Side-chain swaps in a minibinder against a DUF664 domain-containing protein

The target is a DUF664 domain-containing protein from Paenibacillaceae.

Target sequence: MSENAVDLLLVQKDNTWELEEWVVPLSAALANVTAEQAAWAPPGGGNTIWQTVSHINYFNQRILSRLRGIDPGPDAGTNEETFGGPGDAQDENGWSHTLAETKRIELELREAIASLSEADLEAPFGSSTETIGRELSRWMLHDAYHAGQIVLIRRQQGCWRS

Starting minibinder sequence: SKEEEFDALSYERIELRASKDPKDKEEAKRIAEQMLEIVDQMIEEAKADPDLKRLLKEYFYDKLIVYRNEPGKMAEVRAELDQV

Here is the predicted structure of the unmutated complex.
């Protein structure tokens, strides 16, 4: 194998965000979603697409800030708080802002990962007891997990690829 | 729609760039040129129409993604994005 550990993390990042192999990446899951669809409440009380994206952006921005040596700000009190409110079906401006933030964070996170050396992966990740490499490898699954939830919600409301 | 065309081309381009076949890499470059034409049209339309202005930043990030491995071009696009 000619790829180093950073290259492998980038393969994972690309497959979770933009490159569809056997899983639907987040960008594809979000393609053409409107504010109305994003705010649609799934049966049984699950999170909306908008809440799920807010949750993804919250954690990815914190990872990005930590990689850059920037204070990510105060932690949310609970995991549930990271999902925020359900969104507003009539607020296309708010939804467009949320998606622009997703695209910015994903682009910048990829750039930050690509700038790491293999030696950087062995360093502690801020105040975490884990290395940068280990934390990043665990977090790559997060986009993919939630992209699957988004596709399911879109299927439930009839707006997935057909 | 232009957005659907862009997304379809983006999907195809990413798969071709992963290939080791030189013909696929050359096709990926041609697709990138098509993507740039589409995103530039979307940006122009969004600048001209107040109802579409909310989409400008999304489109600029789409354009940055097309130029991902071209730092000079990315810098030019980022400078323009900073004015939006």

All structures and outcomes described here are model predictions, and none comes from an experiment.

1. Tyr61Met with Arg68Glu scores below the starting design, which serves as the first reference. In that design, binder Tyr61 on helix 3 lies against target Lys103, Arg104 and Leu107, while the binder's loop residue Arg68 pairs with target Glu18 and rests against target Arg110. The variant cannot be placed reliably on the target. Losing the broad aromatic ring or bringing an acid near target Glu18 could each be responsible.

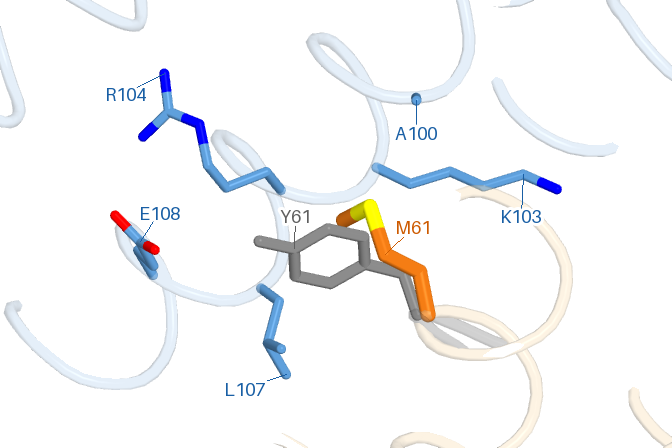
Tyr61Met, with the old side chain in gray, the new one in orange, and target residues including Lys103, Arg104 and Leu107 in blue. Throughout, dashed lines are the polar contacts of just the one model drawn; the text counts only contacts that most of the models share.

2. Glu4Phe with Leu64His is predicted to be harmful. Binder Glu4 only grazes target Asn32, whereas Leu64, on binder helix 3, makes a hydrophobic contact with target Leu107. No dependable binding mode emerges after the swaps. A polar imidazole is plausibly a poor partner for leucine, although the new phenylalanine may contribute too.

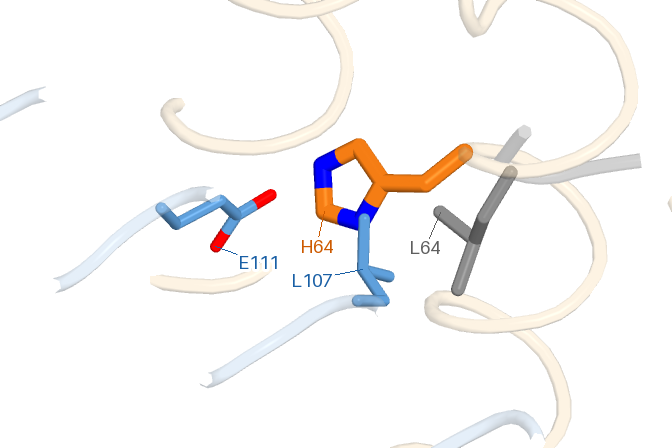
Leu64His beside target Leu107 and Glu111.

3. The variant carrying Arg68Gln and Met74Glu is expected to be a weaker binder than the reference. It gives up the charge that pairs with target Glu18 and replaces the helix 4 methionine that covers target Leu107. Its own contacts are uncertain. Burying a carboxylate against leucine is generally costly, which offers one explanation, but the two swaps are not separated.

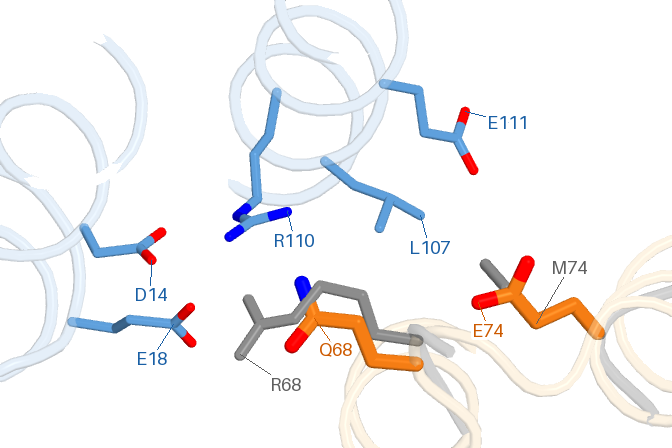
Arg68Gln and Met74Glu with target Glu18, Leu107 and Arg110.

4. Arg78Leu is computed to be unfavorable. Arg78, on binder helix 4, forms a salt bridge with target Glu111, and with leucine there the model finds no convincing complex. Because this swap is made alone, it suggests that the long, positively charged side chain helps hold helix 4 on the target.

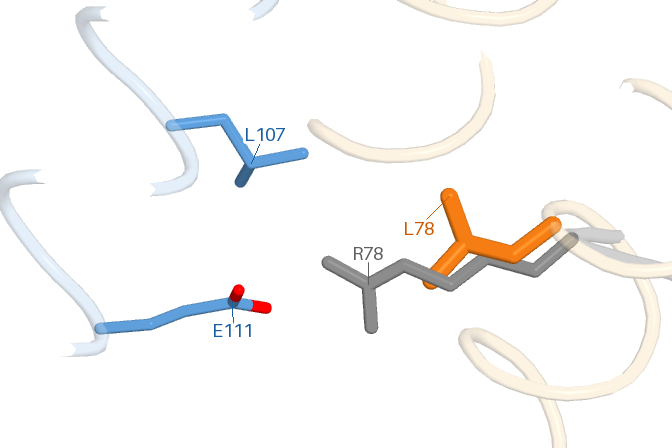
Arg78Leu near target Leu107 and Glu111.

5. Arg54Tyr with Leu55Lys scores far above the starting design and becomes the reference. On binder helix 3, Tyr54 meets target Glu92, Asn93 and Ser96, as the arginine does, and position 55 just brushes target Ser96 with either side chain. Further along, binder Glu58, Asp62 and Ile65 gain packing against target Lys103. The rigid ring may seat the helix better, and lysine may suit a position with so little contact better than leucine, but neither swap can be credited alone.

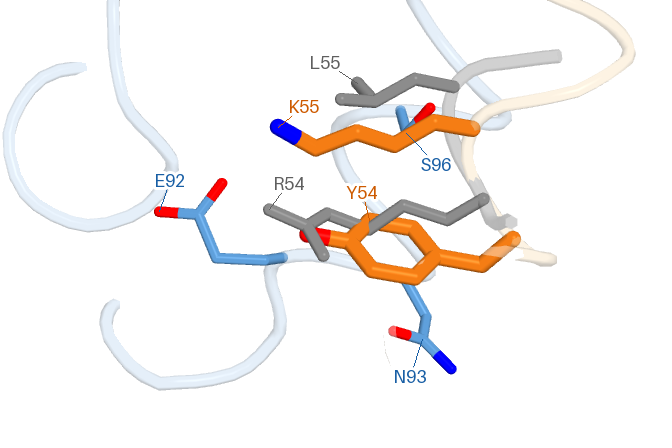
Arg54Tyr and Leu55Lys with target Glu92, Asn93 and Ser96.

6. Lys55Ile with Glu58Gln is predicted to be very harmful. Binder Lys55 has little contact with the target, but Glu58 on the same helix hydrogen-bonds to target Ser96, lies against target Leu99 and Lys103, and forms a salt bridge with that lysine. The variant has no well-defined position on the target. Glutamine may fit this polar network poorly, or the β-branched, hydrophobic isoleucine may disturb the helix.

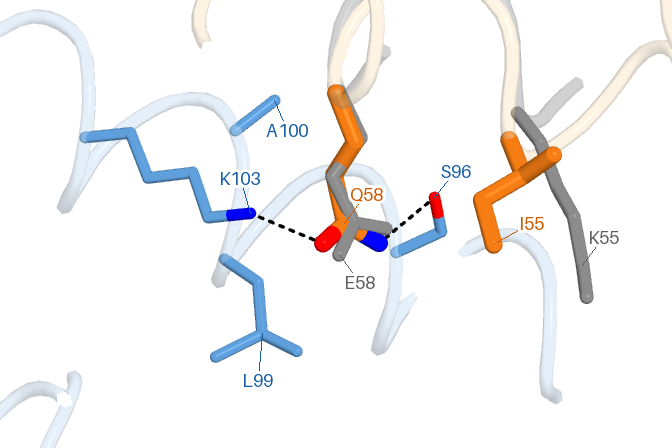
Glu58Gln and Lys55Ile with target Ser96, Leu99, Ala100 and Lys103.

7. Tyr11Arg with Asp62Glu scores about level with the reference and is not carried forward. On binder helix 1, Tyr11 only skims target Glu20 and Arg161, and its replacement puts a positive charge close to the latter. Binder Ala18 gains a contact with target Leu19. On binder helix 3, Glu62 keeps the aspartate's packing and salt bridge with target Lys103, so either acid appears able to serve there.

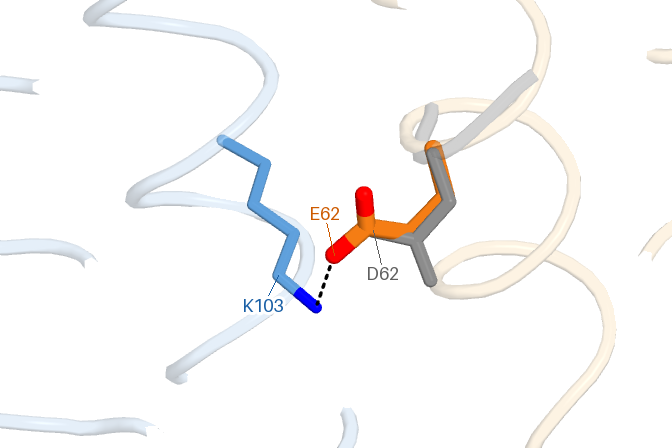
Asp62Glu next to target Lys103.

8. With Lys55Gln and Leu64Gln, the design is expected to be a much weaker binder. The reference has only a glancing contact between binder Lys55 and target Ser96, but binder Leu64 sits directly against target Leu107. The variant yields no trustworthy complex. As in variant 2, a polar residue at binder position 64 accompanies a loss, which points to a need for hydrophobic packing, though both variants carry a second swap.

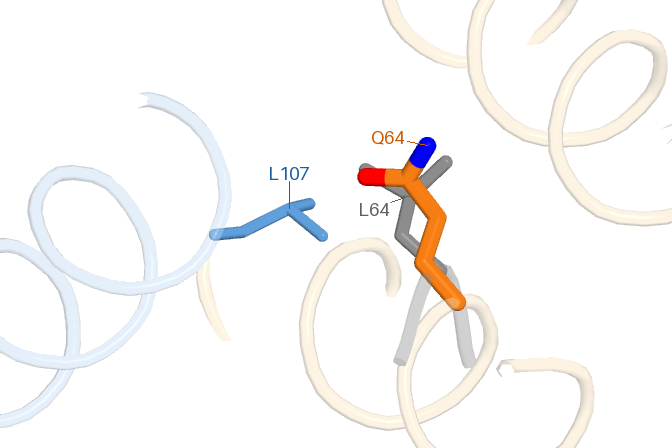
Leu64Gln next to target Leu107.

9. Arg68Tyr is predicted to be harmless but brings no gain, so the reference keeps its arginine. In this binder loop, tyrosine gives up the salt bridge to target Glu18, stays against target Arg110 and adds a hydrogen bond to it. It also removes the close approach of two positive charges. These effects may cancel, and the salt bridge itself appears replaceable.

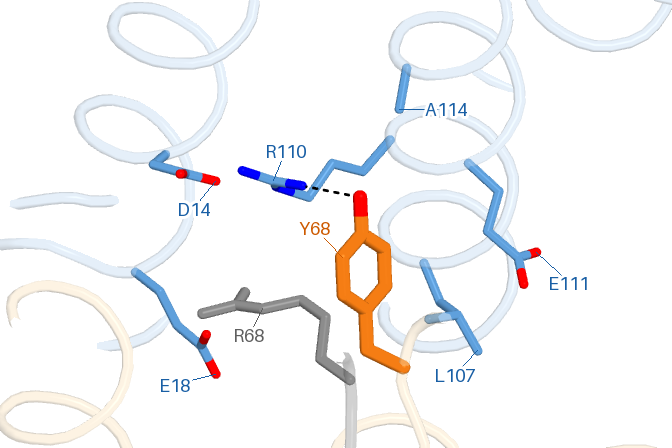
Arg68Tyr among target Asp14, Glu18, Leu107 and Arg110.

10. Tyr61Gln with Met74Val scores far below the reference. Before the swaps, binder Tyr61 rests on target Arg104 and binder Met74 on target Leu107; afterwards the interface cannot be modelled with confidence. Glutamine lacks the flat face that a ring offers to arginine, and valine has less reach than methionine, so packing could be lost at either site.

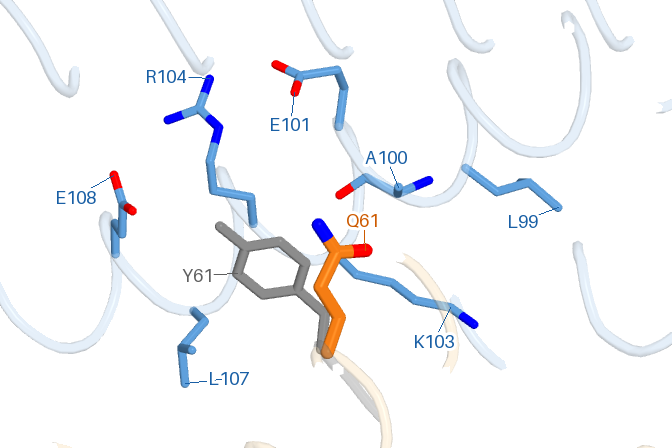
Tyr61Gln with target Ala100, Lys103, Arg104 and Leu107.

11. Glu15Lys with Glu58Asn is computed to be favorable, and both swaps enter the reference. Position 15, on binder helix 1, has no consistent target contact before or after. Binder Asn58 trades the glutamate's salt bridge with target Lys103 for a hydrogen bond, bonds to the backbone of target Ser96, and packs against target Ala100 in place of Leu99. The short amide may fit closer to the target helix than glutamate or the glutamine of variant 6. An indirect effect of the charge reversal at position 15 is also possible.

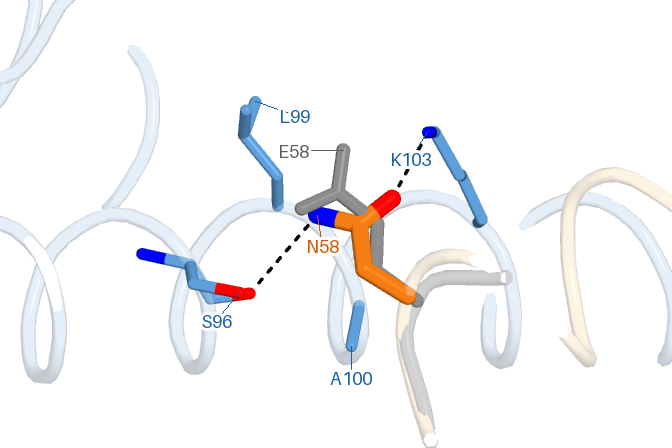
Glu58Asn with target Ser96, Leu99, Ala100 and Lys103.

12. Ile14Asn is predicted to be helpful and is carried forward. On binder helix 1, isoleucine touches target Glu18, Leu19 and Glu20, whereas asparagine touches only the first two. Binder Arg68 also loses its packing against target Arg110. The contacts do not explain the gain, although a small polar side chain may suit this acidic stretch better than a hydrophobic one.

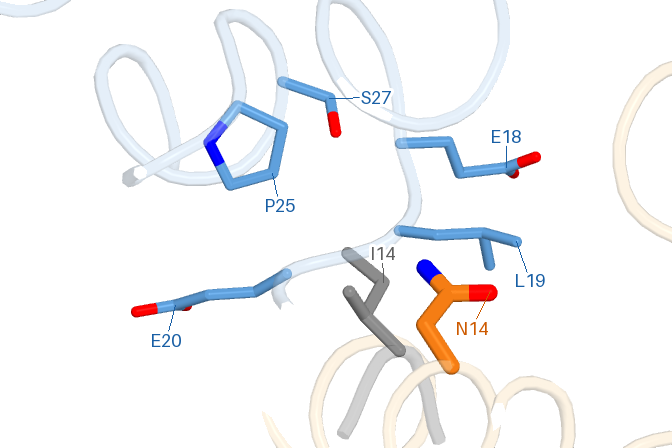
Ile14Asn beside target Glu18, Leu19 and Glu20.

13. Asp62Leu is computed to be strongly unfavorable. Binder Asp62 both packs against and charge-pairs with target Lys103, and the leucine variant has no reliable docked arrangement. Together with the tolerance of glutamate in variant 7, this single swap suggests that negative charge matters here more than exact length.

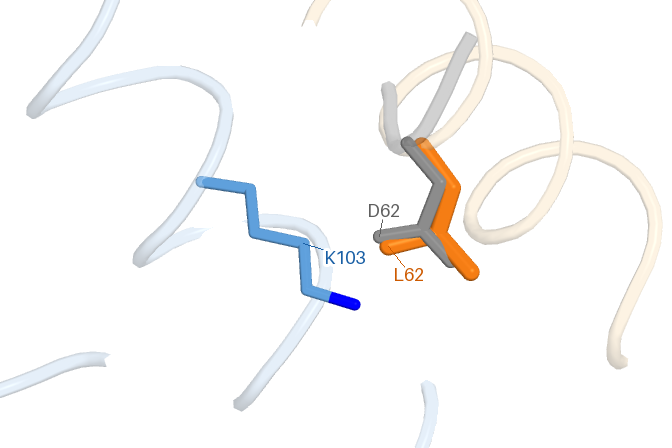
Asp62Leu next to target Lys103.

14. Glu4Lys with Tyr61Gln is expected to give a far weaker binder. Binder Glu4 hardly reaches target Asn32, while binder Tyr61 lies across target Lys103 and Arg104. The new contacts cannot be assigned with confidence. Loss of the ring seems the likelier cause, given its more substantial contacts and the similar result in variant 10.

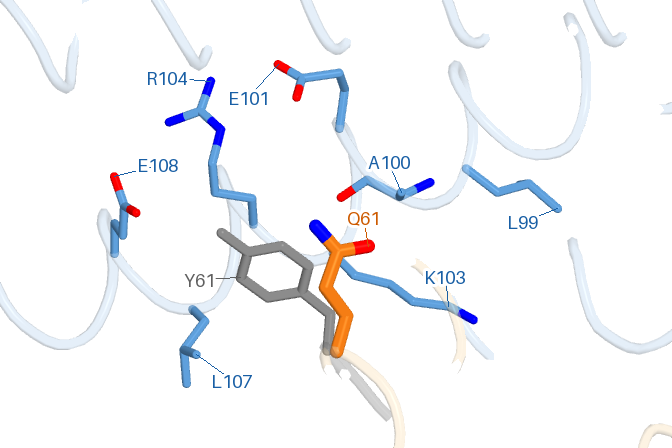
Tyr61Gln near target Lys103, Arg104, Leu107 and Glu108.

15. Lys15His scores about the same as the reference, which stays unchanged. Binder Lys15 only grazes target Glu20, whereas histidine lies against target Leu19 and Glu20 and bonds to the latter's backbone. Binder Tyr11 and Asn14 gain hydrogen bonds to target Glu20 and the backbone of target Glu18, respectively. However, binder Asp7 loses its packing with target Asn32, as does binder Arg17 with target Leu19, so helix 1 seems to exchange one set of contacts for another.

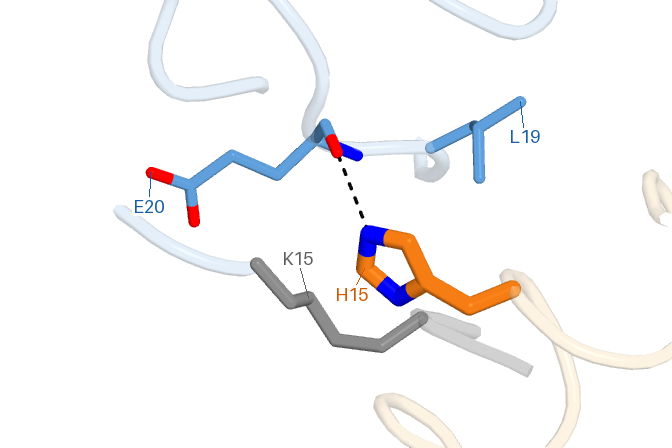
Lys15His beside target Leu19 and Glu20.

16. Ala18Arg with Tyr61Gly is predicted to be severely harmful. Ala18, on binder helix 1, touches target Glu21, and binder Tyr61 covers target Lys103 and Arg104. The model cannot settle the variant on the target. Glycine removes the side chain and tends to destabilize helices, while the bulky arginine could crowd the target loop; either may contribute.

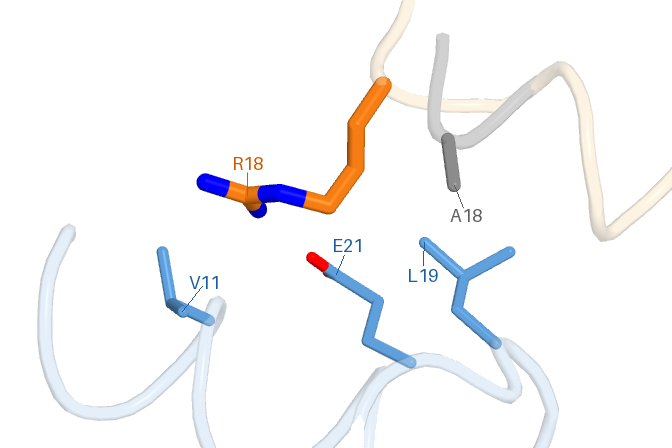
Ala18Arg with target Val11, Leu19 and Glu21.

The best design overall is variant 12, which carries Ile14Asn, Glu15Lys, Arg54Tyr, Leu55Lys and Glu58Asn. It scores far above the starting design, and its interface is predicted with confidence.

Final sequence: SKEEEFDALSYERNKLRASKDPKDKEEAKRIAEQMLEIVDQMIEEAKADPDLKYKLKNYFYDKLIVYRNEPGKMAEVRAELDQV

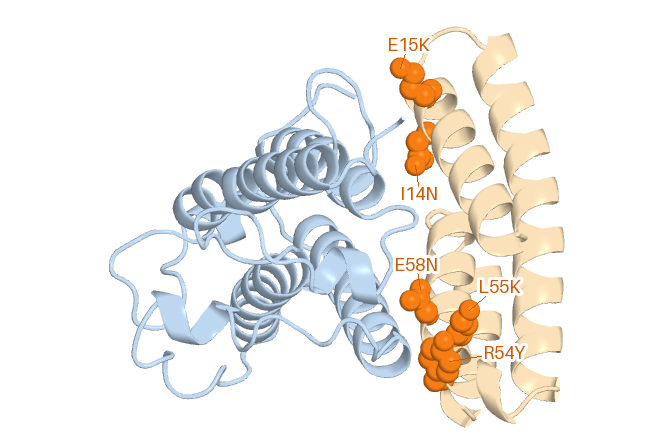
The whole final complex, with the target in pale blue, the binder in pale orange and the side chains that differ from the start as orange spheres.

The predictions favor a binder whose helix 3 follows the target helix from Glu92 to Leu107. Binder Tyr54, introduced together with Lys55, meets one end. Target Lys103 is surrounded by a short amide at binder position 58, an aromatic ring at 61, an acid at 62 and a hydrophobic side chain at 65. Nonpolar side chains at binder positions 64 and 74 cover target Leu107, and binder Arg78 pairs with target Glu111. On binder helix 1, asparagine is preferred to isoleucine at 14 and either lysine or histidine serves at 15, while loop position 68 accepts arginine or tyrosine.

The clearest changes to avoid, each tested alone, are leucine in place of the charged residues at binder positions 62 and 78. On the less direct evidence of paired swaps, the predictions also disfavor removing the ring at 61, placing a polar residue at 64, and using an acidic or shorter side chain at 74.